# Fitting a nanobody to a charged helix and its neighboring strand

The site on this bacterial dinitrogenase iron-molybdenum cofactor biosynthesis protein poses a mixed chemical problem. A helix crowded with charged side chains lies beside a strand bearing hydrophobic ones, and a binder must accommodate both. All structures and binding effects here are inferred by computation, not observed.

Target sequence: MKICITSQGNNLDSEIDPRFGRCKYFIFVDKDGLEFEAIQNPNVEARGGAGIQSGQLVAGREVEAVLTGNVGPNAFETLKAANIDVITGLSGTVKEAIARYKKGEFEVTQGPSVSSKFGLPS

Starting nanobody: QVQLQESGGGLVQAGGSLRLSCAVSGSIEDIISVDWYRQAPGKQRELVASLIVGKPSEYADSVKGRFTITRDNAKNTVYLQMNSLKPEDTAVYYCHALVVLSTLPGRLGEYWGQGTQVTVSS

Predicted complex (target, then binder):
Amino acid sequence: MKICITSQGNNLDSEIDPRFGRCKYFIFVDKDGLEFEAIQNPNVEARGGAGIQSGQLVAGREVEAVLTGNVGPNAFETLKAANIDVITGLSGTVKEAIARYKKGEFEVTQGPSVSSKFGLPS
Amino acid sequence: QVQLQESGGGLVQAGGSLRLSCAVSGSIEDIISVDWYRQAPGKQRELVASLIVGKPSEYADSVKGRFTITRDNAKNTVYLQMNSLKPEDTAVYYCHALVVLSTLPGRLGEYWGQGTQVTVSS
């Protein structure tokens, strides 16, 4: 299973892109194999539906959680329907987000505008 | 490959100090984070101090103000200075590192040290 971080660049030193649907890159990190892959988001300039299209792209890649700044209602529902946890409110670098996620520092967002509580499974 | 070597544990009287070391060696491209955990008998392992490279250090409430995590400016070595030690600080202390490995494409590595015993007598 993988996590997905929205990024402004294609490496771990890149800043988190605060946008989910129109982020510049998706970085996928395999928690167990400890490999990462960056892909350029094909939906960055979509005229509409970027949230749904990006949600479907991520859902197709065996992702357990998305780490991002903000997520809109359509993207959130797309990810939730795929059983993907959504973690919002992040800033800083991709590598910082990875380190914090592995330490269990984030709570899953309950909705597109709702802050979540602490606790991740051990 | 990558190795973590802890040192500096031992027996100390309450109110005393110890300095733990964690040396990270091997074929790494970058260190993302180095953390200290501890596990007392019959208890779950807990995060004590966290250093994400380039960010302010963070501490568990139970040790804040008494413990300081630092990095050697020239080396891949991280220290935990433990002051004003209490019997409840007795535990095995583990170093944990998240790194970027020297591979193509870049890979992450997660490594644990073998642990060092700290015993604080009253």
């Amino acid at each position: 299973m993988k996590i997905c971080i929205t990024s402004q660049g294609n490496n771990l030193d890149s800043e988190i892109d605060p946008r989910f649907g129109r982020c510049k890159y998706f970085i996928f990190v395999d928690k167990d194999g400890l490999e990462f892959e960056a892909i350029q988001n094909p939906n960055v300039e979509a005229r509409g539906g970027a949230g749904i299209q990006s949600g479907q792209l991520v859902a197709g890649r065996e992702v357990e959680a998305v780490l991002t700044g903000n997520v809109g209602p359509n993207a959130f529902e797309t990810l939730k329907a795929a059983n993907i946890d959504v973690i919002t409110g992040l800033s800083g670098t991709v590598k910082e987000a990875i380190a914090r996620y592995k330490k269990g520092e984030f709570e899953v967002t309950q909705g597109p505008s709702v802050s979540s509580k602490f606790g991740l499974p051990s | 490959q990558v190795q973590l070597q802890e040192s500096g544990g031992g027996l100390v009287q309450a109110g005393g100090s110890l300095r733990l070391s964690c040396a990270v060696s091997g074929s790494i491209e970058d260190i993302i984070s180095v953390d200290w955990y501890r596990q007392a008998p019959g208890k779950q392992r807990e995060l004590v101090a966290s250093l994400i490279v380039g960010k302010p250090s963070e501490y568990a409430d139970s040790v804040k103000g008494r413990f300081t995590i630092t990095r050697d400016n020239a080396k891949n070595t991280v220290y935990l200075q433990m002051n004003s030690l209490k019997p409840e600080d007795t535990a095995v202390y583990y170093c944990h590192a998240l790194v970027v490995l020297s591979t193509l494409p870049g890979r992450l590595g997660e490594y644990w040290g073998q642990g060092t015993q700290v015993t604080v007598s009253s």

Numbering is sequential along each chain, not by an antibody scheme, and residues are the binder's unless marked as the target's. Each design modifies the incumbent, the best design so far, and is compared with it. Mutations carry forward only when their design replaces it.

## Design 1: Pro105 to Arg

Pro105, in CDR3, has no steady target contact. The mutation is predicted to be very harmful, and no reliable pose emerges. Contacts do not explain this, though losing proline's rigidity may unsettle the loop.

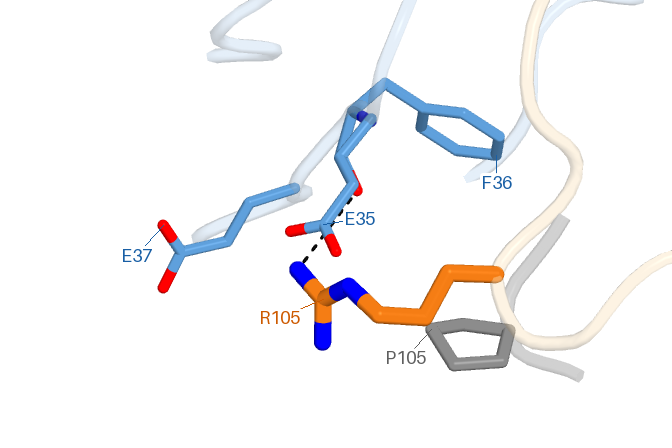
Pro105 to Arg near target Glu35, Phe36 and Glu37, with the old side chain gray, the new one orange and target residues blue. In every panel, a dashed line is a polar contact in that particular model; the text goes by what most predictions agree on, which may be fewer bonds.

## Design 2: Ser33 to Glu, Thr103 to Ile, Leu104 to Arg

Ser33 in CDR1 grazes target Ala99, while Thr103 and Leu104 in CDR3 make no lasting contact. Together the mutations are predicted to be strongly harmful. The complex cannot be placed with confidence, and no single change can be blamed.

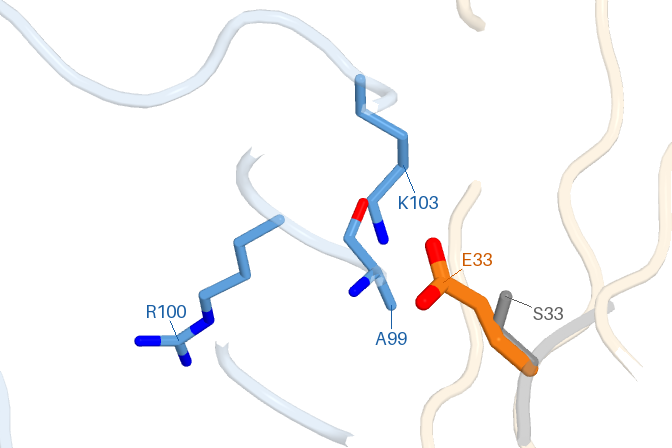
Ser33 to Glu, laid onto the earlier design's pose, with target Ala99, Arg100 and Lys103.

## Design 3: Ile31 to Trp, Pro105 to Arg

Neither Ile31 in CDR1 nor Pro105 in CDR3 steadily touches the target. This pair is predicted to be very helpful and becomes the incumbent.

Trp31 brushes target Lys95, and Arg105 finds no partner. Glu110 gains packing on target Leu34, while Arg107 loses its packing and salt bridge with target Glu35. Only Trp31 separates this design from design 1, so it accounts for that difference. With so little contact, it may act by steadying CDR1.

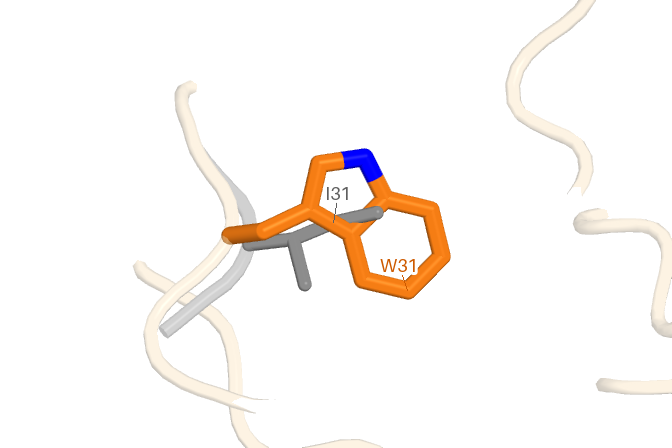
Ile31 to Trp, with no target residue close enough to draw.

## Design 4: Lys55 to Gly, Glu58 to Phe, Glu110 to Asp

In CDR2, Lys55 packs and pairs with target Glu96, and Glu58 pairs with target Arg100. Glu110 in CDR3 rests on target Leu34 and forms a salt bridge with target Lys102. The set is predicted to be harmful.

Asp110 keeps those contacts, but Gly55 only skims target Glu96, Phe58 has no steady partner, and Ile52 leaves target Arg100. The lost CDR2 charge pairing is the likely cost.

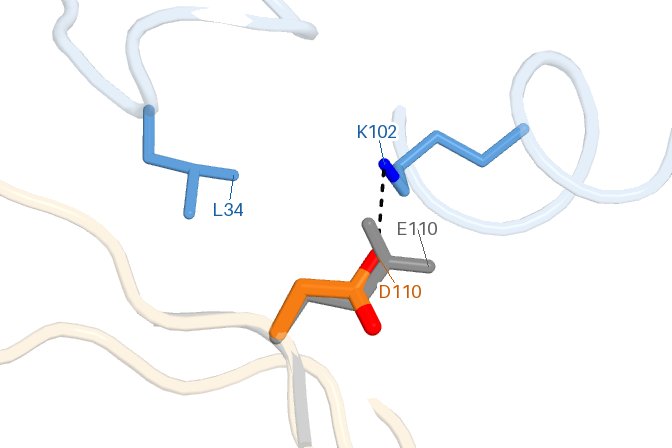
Glu110 to Asp, with target Leu34 and Lys102.

## Design 5: Ser50 to Pro, Gly106 to Pro, Leu108 to Phe

Ser50 in CDR2 hydrogen-bonds to target Lys103. In CDR3, Gly106 and Leu108 bond backbone to backbone with target Phe36 and Leu34 respectively, and Leu108 packs against both. The prediction is severely harmful, with no dependable pose. Proline lacks both serine's hydroxyl and a backbone NH, so either proline could disrupt bonding, and Phe108 may crowd the strand.

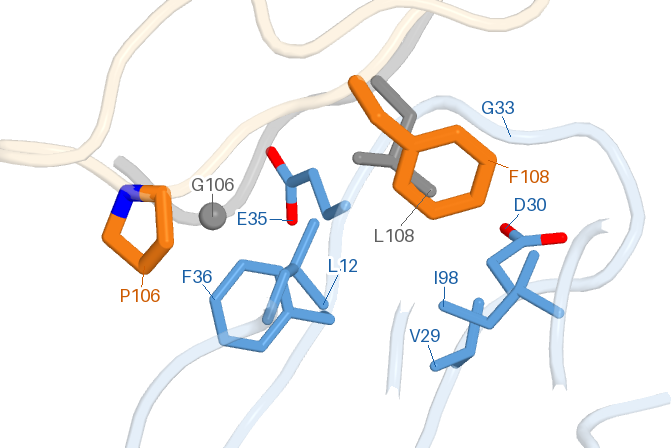
Leu108 to Phe and Gly106 to Pro, with target residues including Leu12, Glu35, Phe36 and Ile98.

## Design 6: Asp30 to Gly, Ile52 to Leu, Glu58 to Ala

Asp30 in CDR1 pairs with target Lys95, close to the like-charged target Asp13. Ile52 lies against target Glu96, Ala99 and Arg100, and Glu58 pairs with that arginine. These mutations are predicted to be highly harmful, leaving the pose uncertain. Removing the acids while reshaping a packing residue plausibly undermines the hold on the helix.

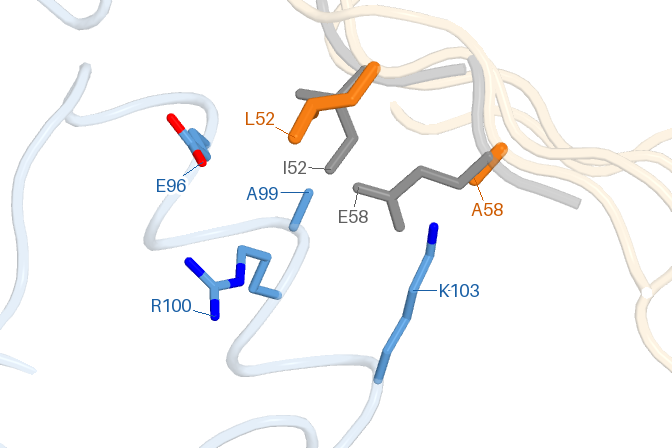
Ile52 to Leu and Glu58 to Ala, with target Glu96, Ala99, Arg100 and Lys103.

## Design 7: Thr103 to Ile

In the incumbent, Thr103 in CDR3 lightly touches target Phe36. The mutation is predicted to be helpful and is carried forward. Ile103 touches the ring just as lightly, so contacts do not explain the gain. A nonpolar side chain that keeps threonine's branching may suit this spot.

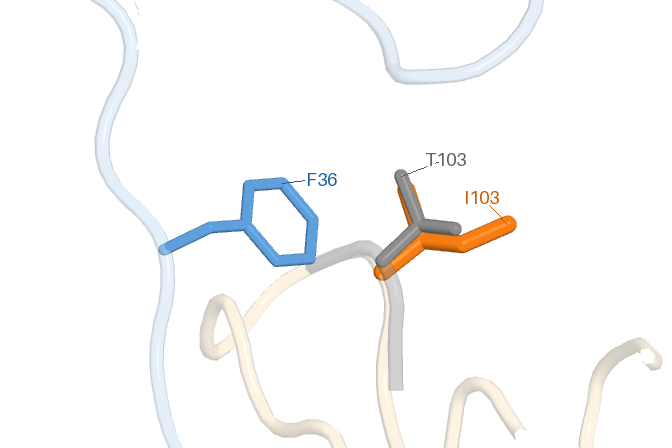
Thr103 to Ile, with target Phe36.

## Design 8: Ser33 to Glu, Val53 to Asp

Ser33 grazes target Ala99, and Val53 in CDR2 grazes target Lys95. The combination is predicted to be harmful.

Glu33 packs on target Ala99 and Lys103, pairing with the lysine. Asp53 packs and pairs with target Lys95 and hydrogen-bonds to target Thr93, but approaches the acidic target Asp13 and Glu96. Meanwhile, Ile52 and Glu58 lose target Arg100, and Lys55 stops packing on target Glu96. Repulsion and disturbed CDR2 contacts may outweigh the new salt bridges.

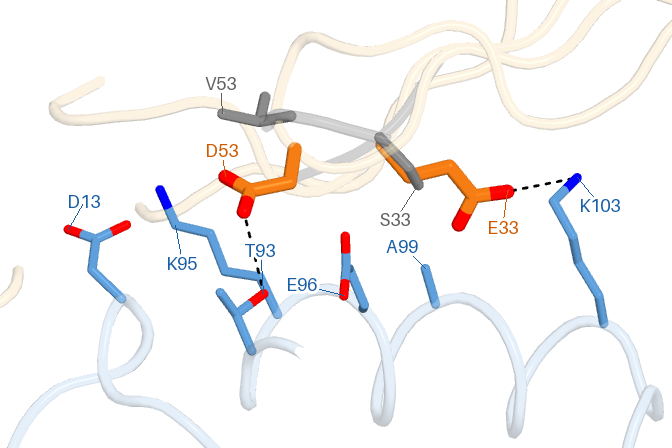
Val53 to Asp and Ser33 to Glu, with target Asp13, Thr93, Lys95, Glu96, Ala99 and Lys103.

## Design 9: Ser33 to Val, Ser50 to Tyr, Leu98 to Met

Ser33 skims target Ala99, Ser50 hydrogen-bonds to target Lys103, and Leu98 in CDR3 leans on target Lys102. A very harmful effect is predicted.

Val33 packs on target Ala99 and Lys103, and Met98 adds target Ile98. Tyr50 packs on target Lys103 and Glu105, hydrogen-bonding to the latter. However, Glu58 loses target Arg100, suggesting that the added bulk shifts the fit.

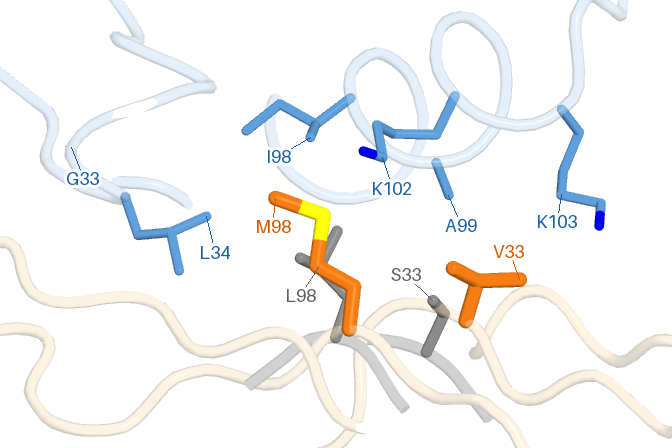
Leu98 to Met and Ser33 to Val, with target residues including Ile98, Ala99, Lys102 and Lys103.

## Design 10: Ser50 to Thr, Ser102 to Tyr, Leu108 to Glu

Ser50 bonds to target Lys103, Ser102 in CDR3 brushes target Phe36, and Leu108 covers target Leu34 and Phe36, bonding to the former's backbone. This design is predicted to be strongly harmful and yields no trustworthy pose. A carboxylate on that hydrophobic patch is a likely cause, though it is not tested alone.

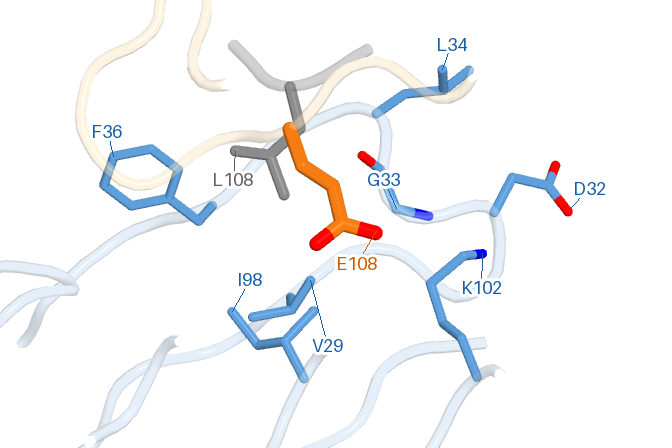
Leu108 to Glu, laid onto the earlier design's pose, with target residues including Val29, Leu34, Phe36 and Ile98.

## Design 11: Lys55 to Asn, Glu58 to Tyr, Ile103 to Leu

Lys55 and Glu58 form salt bridges with target Glu96 and Arg100 respectively, with Glu58 also near target Glu105. Ile103 grazes target Phe36. The changes are predicted to be very harmful.

Asn55 packs on and hydrogen-bonds to target Glu96, Tyr58 has no lasting contact, and Leu103 skims target Leu12 and Phe36. As in design 4, neutral residues seem poor substitutes for the CDR2 charges.

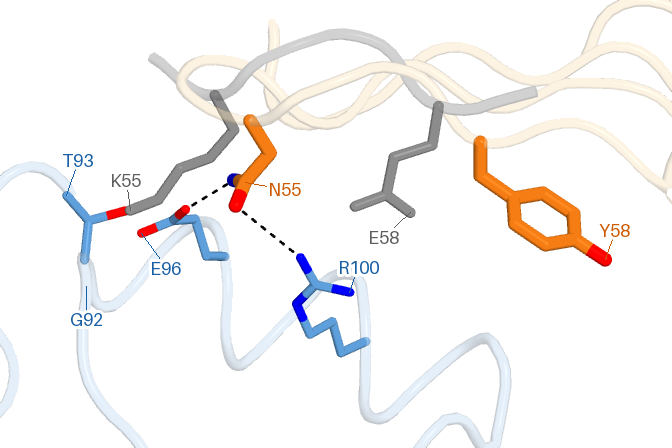
Lys55 to Asn and Glu58 to Tyr, with target Gly92, Thr93, Glu96 and Arg100.

## Design 12: Ile32 to Trp, Leu98 to Glu, Gly106 to Phe

Ile32 in CDR1 packs on target Lys95, Leu98 packs on target Lys102, and Gly106 bonds to the backbone of target Phe36. The result is predicted to be severely harmful, with no settled pose. The rings may not fit, or Glu98 may be too buried, but these possibilities cannot be separated.

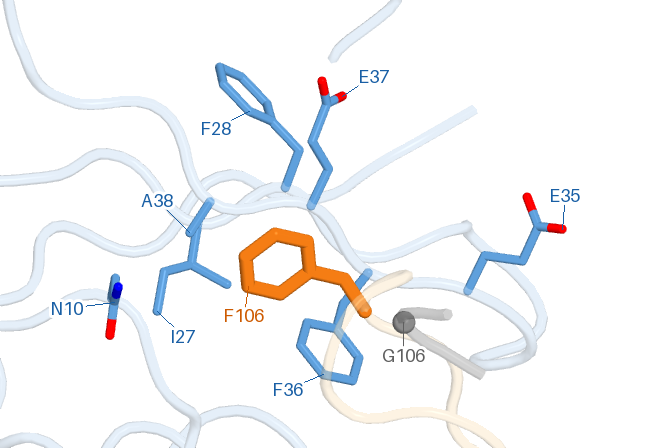
Gly106 to Phe, laid onto the earlier design's pose, with target residues including Phe28, Glu35, Phe36 and Glu37.

## Design 13: Ile52 to His

Ile52 sits against target Glu96, Ala99 and Arg100. Alone, this mutation is predicted to be highly harmful, and the pose becomes unreliable. A flat, polar ring probably fits poorly against alanine and the hydrocarbon stems of its charged neighbors.

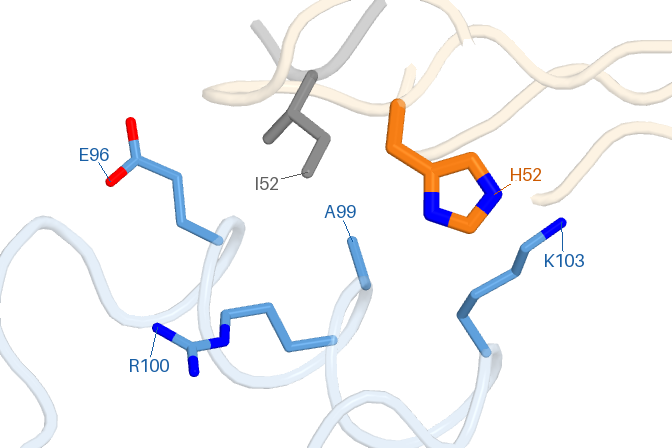
Ile52 to His, with target Glu96, Ala99, Arg100 and Lys103.

## Design 14: Trp31 to Ile, Leu98 to Phe, Leu104 to Arg

Trp31 now makes a backbone hydrogen bond to target Lys95, Leu98 rests on target Lys102, and Leu104 has no steady contact. The prediction is very harmful.

Ile31 only brushes target Lys95, Phe98 packs on target Ile98 and Lys102, and Arg104 stays unpartnered. Losing tryptophan as a cause would agree with design 3, but the other mutations may contribute.

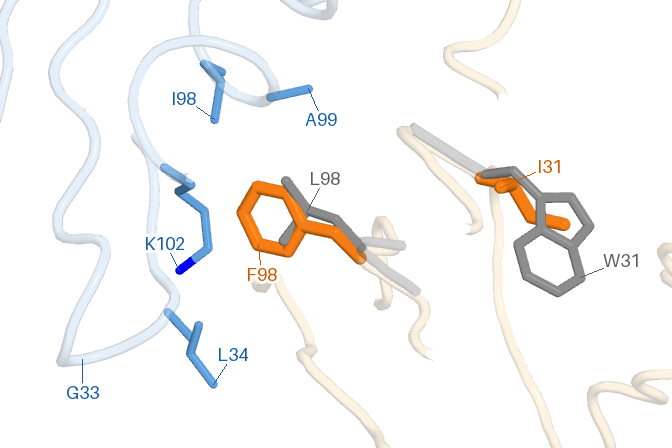
Leu98 to Phe and Trp31 to Ile, with target residues including Leu34, Ile98, Ala99 and Lys102.

## Design 15: Ser33 to Glu, Val53 to Asp, Ser57 to Ala

Ser33 and Val53 graze target Ala99 and Lys95 respectively, while Ser57 in CDR2 makes no lasting contact. The trio is predicted to be helpful and becomes the incumbent.

Glu33 packs on target Ala99 and Lys103 and pairs with that lysine, which Asp35 releases. Asp53 pairs with target Lys95, still near target Asp13 but no longer close to target Glu96. The CDR2 contacts lost in design 8 survive. Only Ala57 distinguishes the two designs, and since it has no steady contact, it may help CDR2 accommodate the acids.

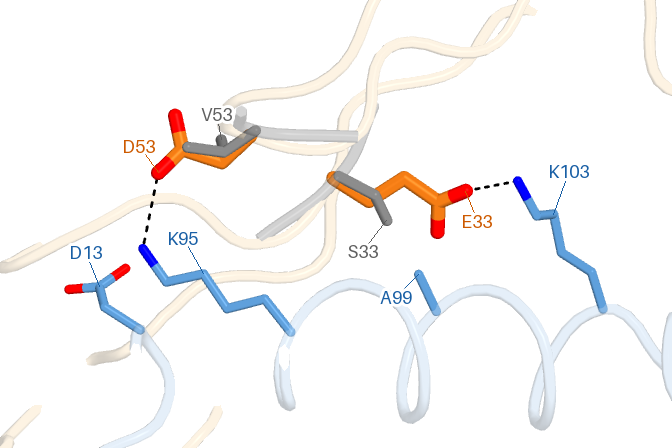
Ser33 to Glu and Val53 to Asp, with target Asp13, Lys95, Ala99 and Lys103.

## Design 16: Gly54 to Glu

Gly54 in CDR2 has no steady target contact. Replacing it is predicted to be harmful. Glu54 finds no partner, although Asp35 regains target Lys103, and Asp53 packs on target Lys95 and bonds to target Thr93. These contacts do not explain the loss; the loop may need glycine's flexibility.

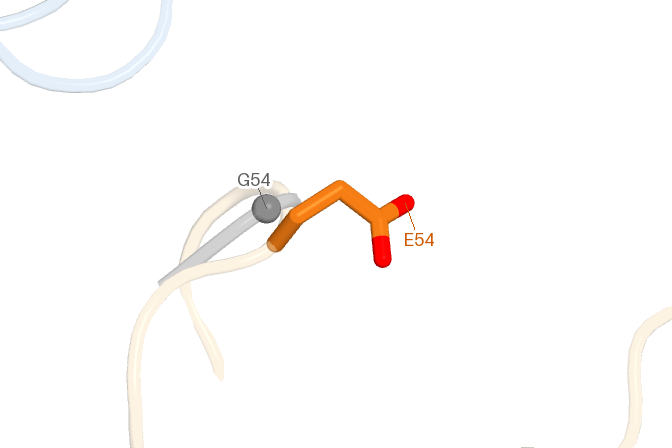
Gly54 to Glu, with no target residue near enough to draw.

## What this target wants

Design 15 is the best overall, with a confidently modelled interface and a large predicted gain over the start. It carries Trp31, Glu33, Asp53, Ala57, Ile103 and Arg105.

Final nanobody: QVQLQESGGGLVQAGGSLRLSCAVSGSIEDWIEVDWYRQAPGKQRELVASLIDGKPAEYADSVKGRFTITRDNAKNTVYLQMNSLKPEDTAVYYCHALVVLSILRGRLGEYWGQGTQVTVSS

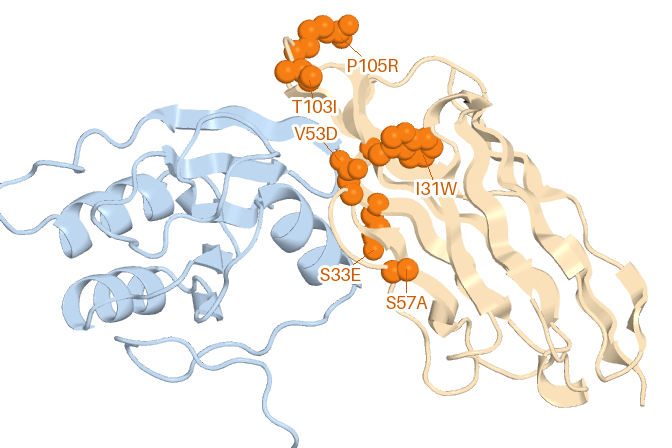
The final complex, with the target pale blue, the binder pale orange and side chains that differ from the start as orange spheres.

Along the helix, the predictions favor complementary charges: Asp30 and Asp53 for target Lys95, Lys55 for target Glu96, Glu58 for target Arg100, Glu110 for target Lys102, and Glu33 with the small, polar Ser50 for target Lys103. The added acids at 33 and 53 pay off only alongside Ala57. Among these charges, aliphatic side chains supply the packing, most clearly Ile52, supported by Ile32 and Leu98.

At the strand, the predictions favor keeping the backbone bonds of Gly106 and Leu108, with leucine covering target Leu34 and Phe36. Trp31, Ile103 and Gly54 are also preferred despite little or no contact.

They disfavor histidine at 52, glutamate at 54, and Arg105 without Trp31. Combined mutations give weaker grounds for avoiding neutral residues at 55 and 58, or larger or charged ones at 50, 98, 106 and 108. Extra contacts are not enough, and every design that loses the salt bridge between Glu58 and target Arg100 is predicted to fare worse.